# Antibody side chains against a PadR family regulator

The target was a PadR family transcriptional regulator from Tissierella: MISSQLLKGVLDSCILKIVSCKETYGYLIVQELNDLGLEIQEGTVYPILLRLEKKGFLKSERRTSDIGPVRKYLSITDEGLKEIERFKDEWSILENIVDKIMDIEV

The starting antibody Fv, numbered sequentially along its heavy (H:) and light (L:) chains, was: VH: QVQLVQSGAEVKKPGASVKVSCKGSGYTFTSYKIHWVRQAPGQRLEWIGEIRPLTRKTKYNQKFKGRVTLTVDISASTAYMELSSLRSEDTAVYYCARLYSYGLQRESIWGQGTLVTVSS VL: DVVMTQSPLSLPVTPGEPASISCRSSQSLVDMFGDEILNWYLQKPGQSPQLLIYGVDIRASGVPDRFSGSGSGTDFTLKISRVEAEDVGVYYCMQERHEPPTFGQGTKVEIK

Co-folded model of the target and the binder:
């Protein structure tokens, strides 16, 4: 089980990466997170999407399809792509440090 | 490739228990939920529950809570569903399934099904 | 439990013609984003179920574009624009907005 405090530092970037794959919306983001093993509720994801949009990493558009529901579509921005790369570098560094510490023999 | 392979058909008497296995291969077993669904003859599909192998966290349909137990053996990449106090109404095909989304494309992988027959 | 009601329960079709299946839920399937959580499964003769449509109208991997979903709130539709012989089987709608997930009765599609 991953604690909510541990997730807090990474979840924004995980969501941002999901949106970068192609244009999407809230339901699909929650579904993918849960399918991957993160037990995340819509109430947790919704404020993150608002924050990422406010930071300029995502943009949104409401659309009506001819045959489907009205949806708020989310897409990645150039600043969002830069943020994904920044996080990937940071995660690589953190993973290496944590692994070294966990390997300490006492 | 990615597969879920279930144990063979079983015939049981009322009051007995059955344990169905579901072995996953071709993927990292601990990364994905396993769902269990059954289908009685001529009836609709019925969700039984789910388990997350890494944490062993379960959710059950309340209809089955108290009679169903979902477990995993991570070293064998195998999920198990045990149903106790069997009744004739439990005669059904039992499926395990993995639902998976990656890059916003979703797919389902299902076991072949296990027929459990409960008869006196 | 949320009751899912399909219509028709049996649907004989002529190859090349369209088919339409209705699904109604006893409760709204809308989440806090305003999105509906309604899926469709196909169980071909002698096979396990397979995911066909999720999120009302999104086709699963490998599903041909002759399959389309629509609807909102409590009323949903699966359409096949031109039925092919390989499309025979039982179609189930399924909701996962409310616990437990529940399925419709199934609609058996078969060739006349």
């Amino acid at each position: 089980m991953i604690s909510s405090q541990l997730l807090k530092g990474v979840l924004d970037s995980c969501i941002l990466k999901i949106v970068s794959c192609k244009e999407t919306y809230g339901y699909l983001i929650v579904q993918e997170l849960n399918d991957l093993g993160l037990e995340i509720q819509e109430g947790t994801v919704y404020p993150i999407l608002l924050r990422l949009e406010k930071k300029g990493f995502l943009k949104s558009e409401r659309r009506t399809s001819d045959i489907g529901p009205v949806r708020k579509y989310l897409s990645i921005t150039d600043e969002g792509l830069k943020e994904i790369e920044r996080f990937k570098d940071e995660w690589s560094i953190l993973e290496n440090i944590v692994d070294k510490i966990m390997d300490i023999e006492v | 490739q990615v597969q879920l392979v279930q144990s063979g058909a079983e015939v049981k008497k009322p009051g007995a228990s059955v344990k169905v296995s579901c072995k996953g291969s071709g993927y990292t077993f601990t990364s994905y939920k396993i769902h269990w669904v059954r289908q009685a003859p001529g009836q609709r599909l019925e969700w039984i529950g789910e388990i997350r192998p890494l944490t062993r966290k379960t959710k059950y349909n309340q209809k089955f809570k108290g009679r169903v137990t979902l477990t995993v053996d991570i070293s064998a990449s195998t999920a198990y569903m045990e149903l106790s106090s069997l009744r004739s109404e439990d005669t059904a095909v039992y499926y395990c399934a993995r639902l998976y989304s990656y890059g916003l494309q979703r797919e389902s992988i299902w076991g072949q099904g296990t027929l459990v027959t409960v008869s006196s | 439990d949320v009751v899912m009601t399909q219509s028709p329960l049996s649907l004989p079709v002529t190859p090349g013609e369209p088919a339409s299946i209705s699904c109604r839920s006893s409760q709204s399937l809308v989440d806090m984003f305003g999105d509906e959580i309604l899926n469709w499964y196909l169980q071909k003769p002698g096979q396990s179920p397979q995911l066909l449509i999720y999120g009302v109208d999104i086709r699963a991997s490998g599903v041909p574009d002759r399959f389309s979903g629509s609807g909102s709130g409590t009323d949903f539709t699966l359409k096949i624009s031109r039925v092919e012989a390989e499309d025979v089987g039982v179609y189930y709608c399924m909701q996962e907005r409310h616990e437990p997930p529940t399925f419709g009765q199934g609609t058996k599609v078969e060739i006349k």

All structures and binding outcomes here were predicted by computation, and none was measured in an experiment.

## The light-chain loop L1 and the heavy-chain loops

The first design combined H:Arg106Thr and L:Asp35Met. H:Arg106 had hydrogen-bonded to target Gln31 and formed a salt bridge with target Asp35 (target residues carry no prefix). L:Asp35 had rested against Tyr25 and Tyr27, hydrogen-bonding to the Tyr27 backbone. With these swaps, predicted binding came out far weaker than for the start, which remained the reference, meaning the best design so far. No reliable complex was modelled, and either loss of polar contacts could have been responsible.

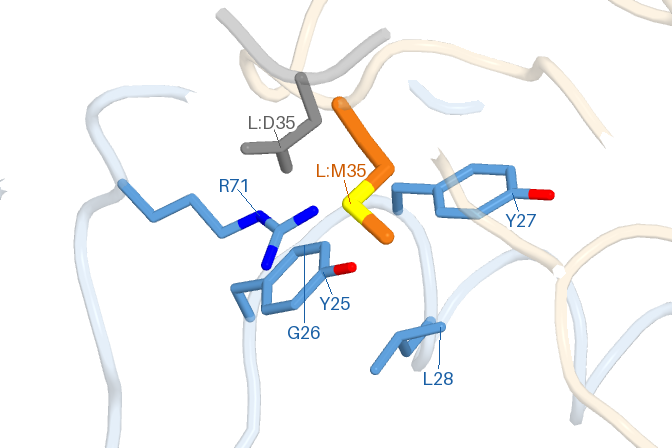
L:Asp35Met is overlaid on the earlier pose near Tyr25, Tyr27 and Arg71, with the old side chain gray, the new one orange and target residues blue. These views use one predicted model apiece and draw its polar contacts as dashes; the text follows the consensus of the predictions, so the two can differ.

The second design paired H:Gly103Asn with L:Met32His. The glycine backbone had bonded to Glu32, while the methionine had touched Glu42, Gly43 and Tyr46 and bonded to Glu42 through its backbone. The predicted effect on binding was unfavorable. The antibody could not be placed with confidence, so contacts offered no explanation.

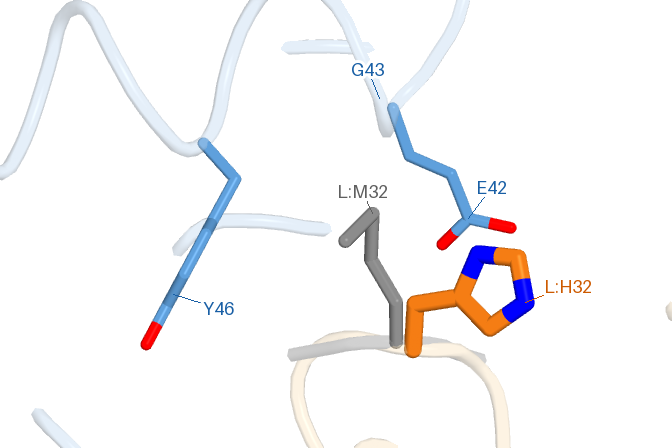
L:Met32His is shown beside Glu42, Gly43 and Tyr46.

Next came H:Ser31Gly, at a serine that had only grazed Asp35, Leu36 and Gly37, and H:Arg106Lys, at the partner of Gln31 and Asp35. When both were applied, binding was expected to weaken. The pose was uncertain. Lysine kept the charge but perhaps not arginine's hydrogen-bonding geometry, and glycine may equally have loosened loop H1.

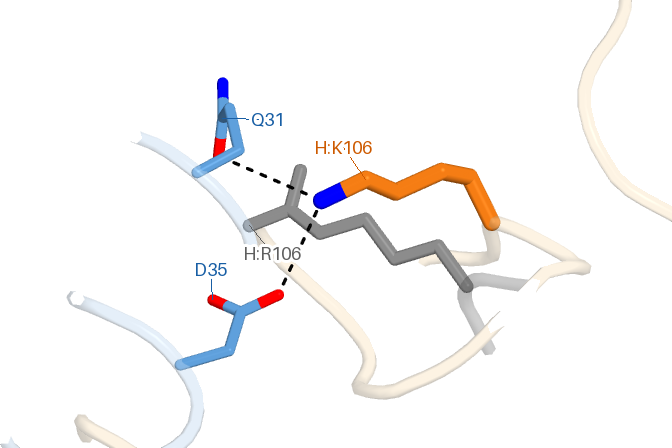
H:Arg106Lys is shown with target Gln31 and Asp35.

L:Asp35Leu alone replaced the aspartate lying against Tyr25 and Tyr27. This variant was predicted to bind much worse, and it gave no dependable pose. Leucine is close to aspartate in size, but its side chain cannot hydrogen-bond, which suggested that the link to the Tyr27 backbone mattered.

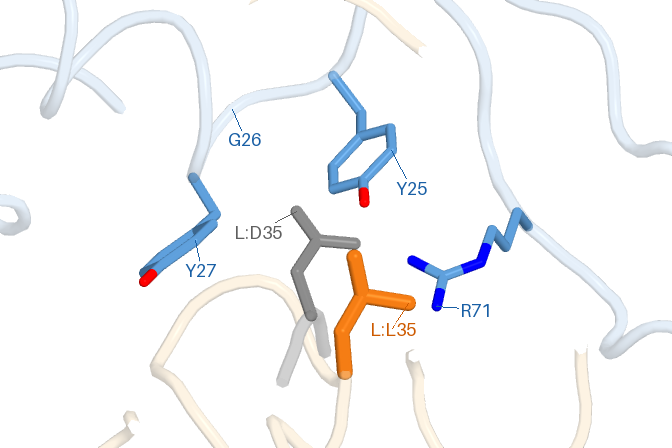
L:Asp35Leu is shown among Tyr25, Gly26, Tyr27 and Arg71.

L:Asp35Lys changed the same residue, alongside H:Arg52Asn. The arginine, in loop H2, had bonded to the Asn34 backbone, touched Gly37 and formed a salt bridge with Glu39. Versus the reference, this design was computed to be the weaker binder. Its placement was unresolved, though a positive charge near Arg71 was plausibly a poor substitute for aspartate.

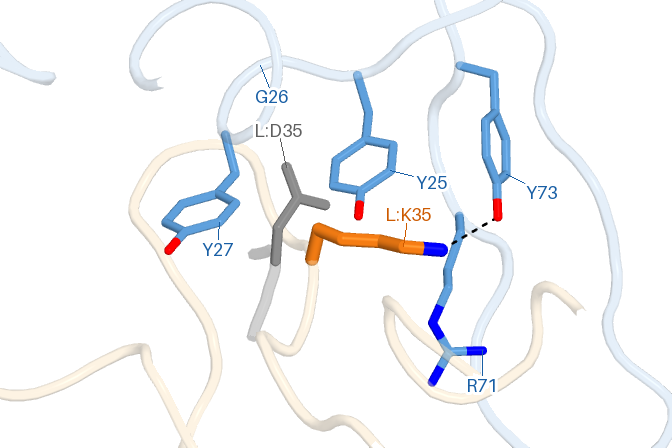
L:Asp35Lys is shown near Tyr25, Tyr27, Arg71 and Tyr73.

Another design joined L:Asp35Glu, again at the Tyr27 contact, to H:Lys57His, at a lysine that had paired with Glu39. Predicted binding came out far weaker, with no trustworthy pose. Glutamate preserved the charge, but its extra carbon may have spoiled the backbone hydrogen bond. Losing the lysine's salt bridge could also have contributed.

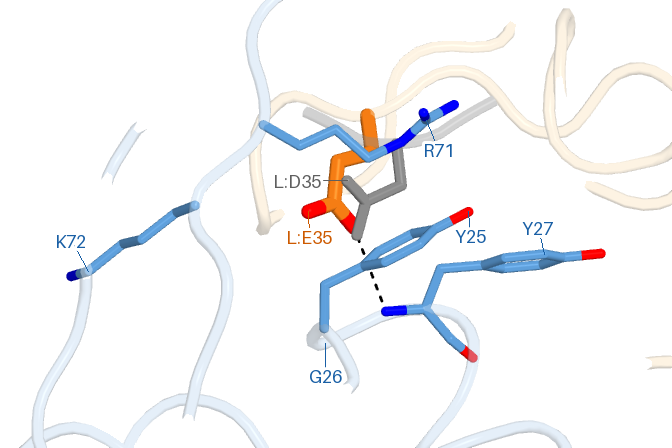
L:Asp35Glu is shown near Tyr25, Tyr27, Arg71 and Lys72.

## Loops H2 and H3 around Glu32 and Gly37

H:Thr55Leu changed a single H2 residue that had touched Met1. The effect on modelled binding was unfavorable. No clear pose emerged to explain it, although the loop may have preferred a small polar residue to a larger, greasy one.

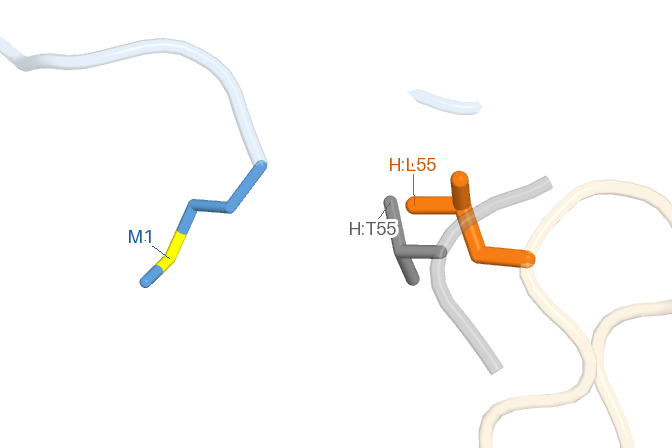
H:Thr55Leu is shown beside target Met1.

H:Leu104Gly and H:Arg106Leu both altered H3. The leucine had lain against Ile18, Lys22, Thr24 and Leu28, its backbone bonded to Glu32, and the arginine had held Gln31 and Asp35. With both applied, the hold on the target was expected to weaken. The new contacts were uncertain, but removing a hydrophobic side chain and a salt bridge offered two plausible causes.

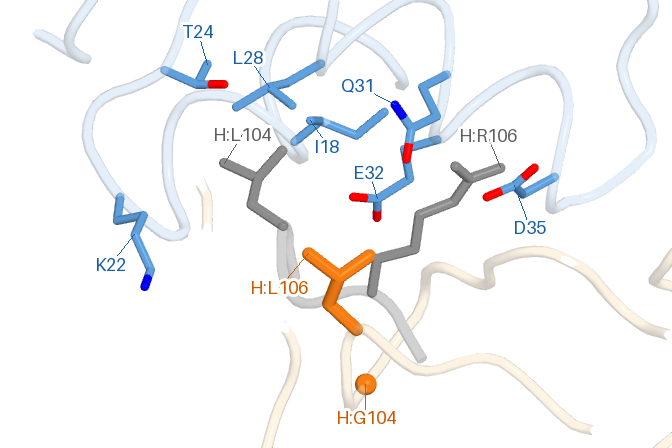
H:Leu104Gly and H:Arg106Leu are overlaid on the earlier pose near Ile18, Leu28, Gln31 and Asp35.

H:Arg52Gln and H:Gly103Ile replaced the arginine that had reached Asn34, Gly37 and Glu39 and the glycine that had bonded to Glu32. This variant was predicted to bind better, and it became the reference. H:Gln52 gave up the salt bridge, stayed against Gly37 and bonded to the backbone of Asp35, a residue that H:Lys33 now also touched. H:Ile103 leaned on Glu32. Added packing may have outweighed the lost charge pair, but neither swap was tested alone.

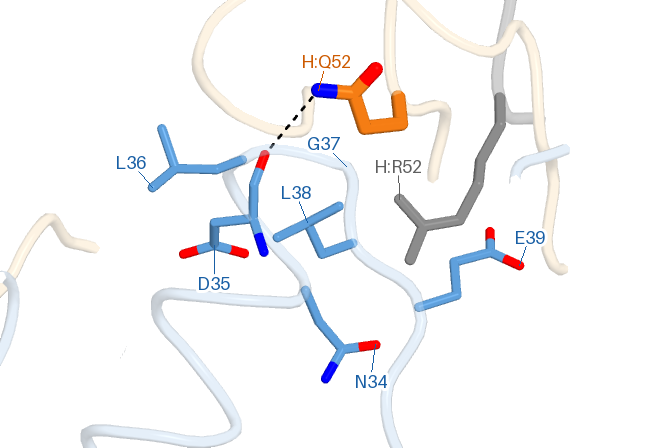
H:Arg52Gln is shown along the target stretch from Asn34 to Glu39.

## The Glu42 patch and the heavy-chain contacts

The next design carried H:Tyr102Leu and L:Asp31Asn. In the reference, the tyrosine had contacted Lys22, Thr24 and Leu28, with hydrogen bonds to Glu32 and the Lys22 backbone. The aspartate had sat near Glu42, another negative charge. Versus the reference, this was predicted to be the far stronger binder, and both swaps were carried forward.

L:Asn31 hydrogen-bonded to Glu42, and H:Leu102 lay against Glu32. L:Gly71 gained a backbone bond with Ile67, while L:Arg97 lost its salt bridge to Glu42. Relief of charge repulsion was a likely contributor, though its share could not be separated from the leucine's.

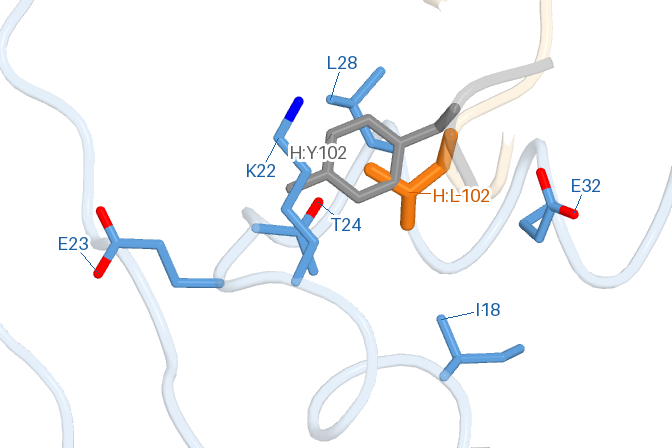
H:Tyr102Leu is shown with Lys22, Thr24, Leu28 and Glu32.

L:Asn31Trp then replaced that Glu42 partner, and L:Phe33His replaced a ring nestled among Gly26, Val30, Glu42, Val45, Tyr46 and Leu49. With these swaps, predicted binding came out far weaker. The tryptophan still bonded to Glu42 and also reached Tyr27 and Val30, but the histidine kept only Tyr46. A smaller, more polar ring probably suited this largely hydrophobic pocket poorly, although the tryptophan's bulk may also have interfered.

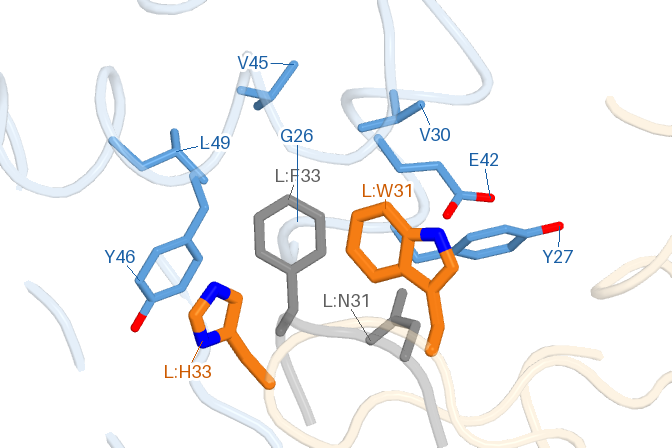
L:Phe33His and L:Asn31Trp are shown with Tyr27, Val30, Glu42, Val45, Tyr46 and Leu49.

H:Lys57Asn and L:Met32Ile changed a lysine resting on Glu39 and a methionine touching Glu42, Gly43 and Tyr46. The predicted effect was about neutral, and the reference stayed. The asparagine still met Glu39, the isoleucine retained Glu42 and Tyr46, and L:Phe33 gained Tyr27. The replacements seemed to do much the same work as the originals.

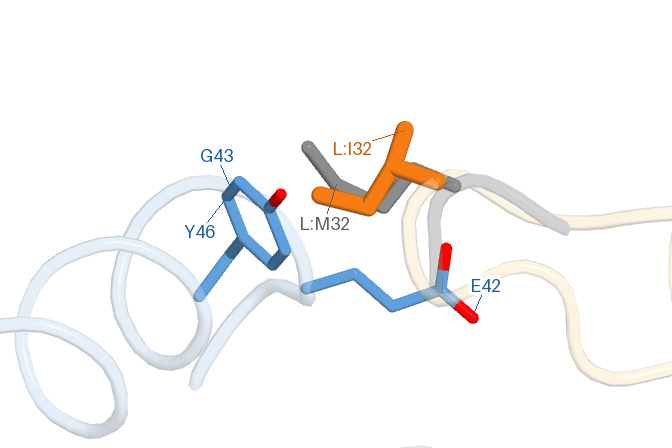
L:Met32Ile is shown against Glu42, Gly43 and Tyr46.

## Loops H3 and L2 along the Tyr27 helix

H:Ser101Val altered one residue that, in the reference, only brushed Glu32. When it was applied, binding was expected to strengthen, and this design became the reference. The valine itself made only glancing contact with Tyr27, Leu28 and Gln31. Elsewhere, H:Leu104 met Lys22, and Glu42 regained its links to L:Arg97 and the L:Met32 backbone while losing its hydrogen bond to L:Asn31. The benefit was perhaps indirect, with the branched side chain restricting the shape of H3.

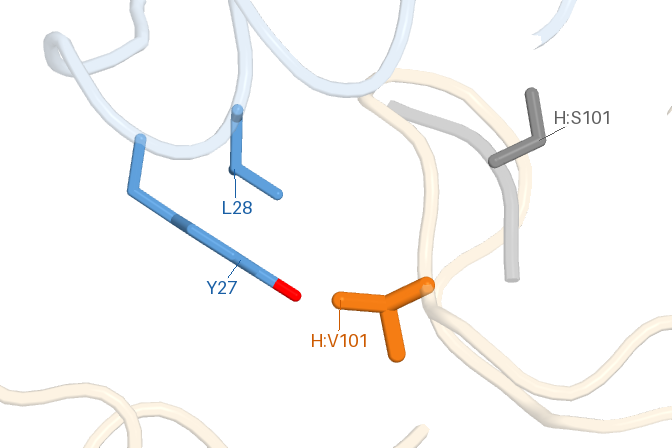
H:Ser101Val is shown near Tyr27 and Leu28, with the old binder laid onto the new pose.

H:Leu102Arg replaced a leucine lying along Gln31, Glu32 and Asp35, and L:Val56Ala shortened a side chain touching Pro69. This variant was modelled as binding better, and it took over as the reference. H:Arg102 formed salt bridges with both Glu32 and Asp35 and touched Leu36. The alanine kept Pro69, while L:Glu96 lost a hydrogen bond to Gln31. Matching a positive charge to two acids was the likeliest explanation, though the swaps were not separated.

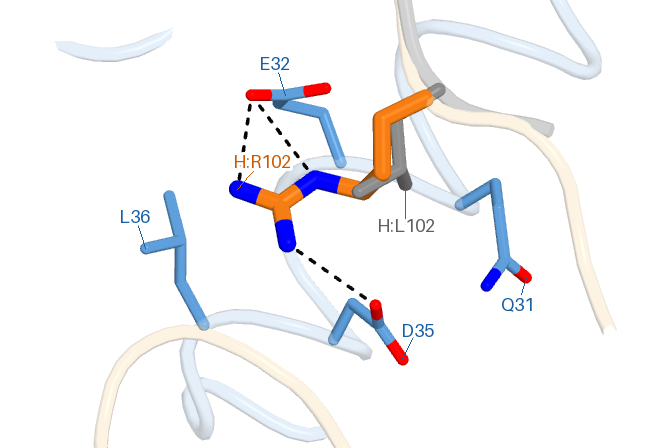
H:Leu102Arg is shown with Gln31, Glu32, Asp35 and Leu36.

L:Asn31Tyr and L:Gly55Lys enlarged an asparagine that now only skimmed Tyr27 and Glu42 and a glycine whose backbone had bonded to Arg71. Versus the reference, this was predicted to be a much weaker binder. The tyrosine settled against Tyr27 and Glu42, and the lysine met Tyr25, Tyr27 and Leu28 without the Arg71 bond. Contacts in L1 shifted, H:Val101 lost Leu28, and H:Leu104 lost Lys22. Added bulk around Tyr27 may have pushed the target away from H3.

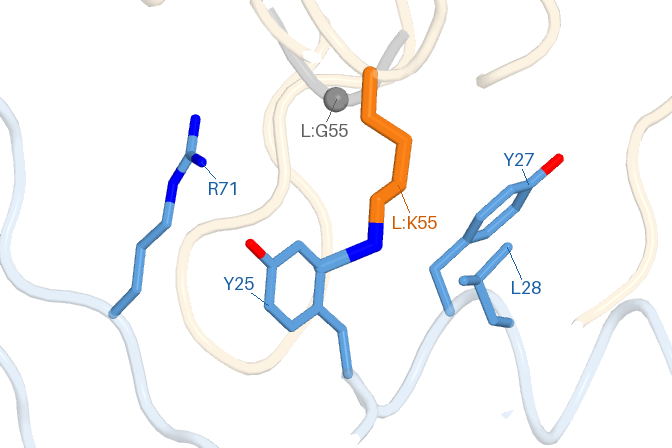
L:Gly55Lys is shown among Tyr25, Tyr27, Leu28 and Arg71.

L:Gly55Phe changed the same Arg71 partner, together with H:Arg106Tyr. By then the arginine lay on Leu28, close to the like charge of Lys22. With this pair, predicted binding came out weaker. The tyrosine hydrogen-bonded to Lys22, and the phenylalanine touched Tyr27 and Leu28 while keeping the Arg71 bond. However, H:Val101 again lost Leu28, though it gained a bond to Gln31, and L:Ala56 and L:Asp57 lost Pro69. Both replacements of L:Gly55 thus fitted the idea that a large side chain there displaced other contacts, although neither was tested alone.

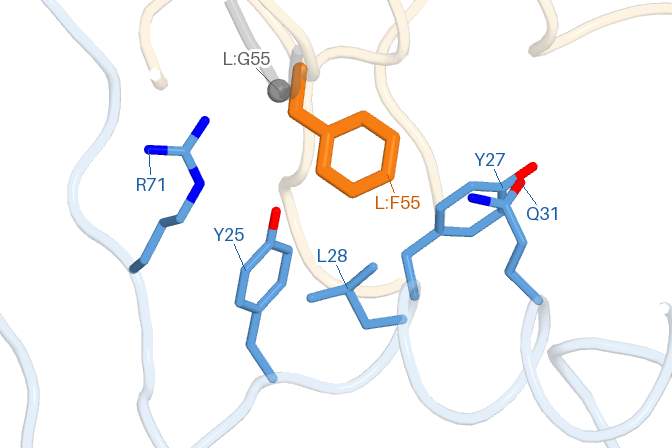
L:Gly55Phe is shown with Tyr25, Tyr27, Leu28, Gln31 and Arg71.

## The interface as a whole

The best design differed from the start by H:Arg52Gln, H:Ser101Val, H:Tyr102Arg, H:Gly103Ile, L:Asp31Asn and L:Val56Ala. It was predicted to bind far better, with a confidently modelled interface.

Its sequence was: VH: QVQLVQSGAEVKKPGASVKVSCKGSGYTFTSYKIHWVRQAPGQRLEWIGEIQPLTRKTKYNQKFKGRVTLTVDISASTAYMELSSLRSEDTAVYYCARLYVRILQRESIWGQGTLVTVSS VL: DVVMTQSPLSLPVTPGEPASISCRSSQSLVNMFGDEILNWYLQKPGQSPQLLIYGADIRASGVPDRFSGSGSGTDFTLKISRVEAEDVGVYYCMQERHEPPTFGQGTKVEIK

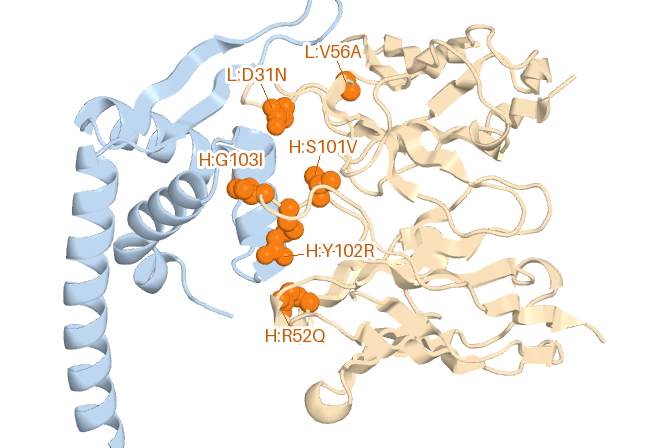
The whole final complex is shown with the target pale blue, the binder pale orange and the side chains that differ from the start as orange spheres.

On the light chain, the predictions favored a short hydrogen-bonding acid at L:Asp35 for the Tyr27 backbone and a hydrophobic ring at L:Phe33 for the pocket lined by Val30, Val45, Tyr46 and Leu49. They also favored a compact, neutral L:Asn31 near Glu42 and no side chain at L:Gly55 beside Arg71.

On the heavy chain, they favored a positive H:Arg102 facing Glu32 and Asp35, hydrophobic H:Val101, H:Ile103 and H:Leu104 over the surface around Ile18, Cys21 and Leu28, and a polar H:Gln52 bonding to the backbone of Asp35 and Leu36.

The evidence was most direct for keeping L:Asp35, choosing H:Val101 and avoiding leucine in place of H:Thr55, since the other preferences rested on paired swaps. Those pairs argued against an acid next to Glu42, a polar ring in the hydrophobic pocket, and bulky replacements for L:Asn31 or L:Gly55 around Tyr27.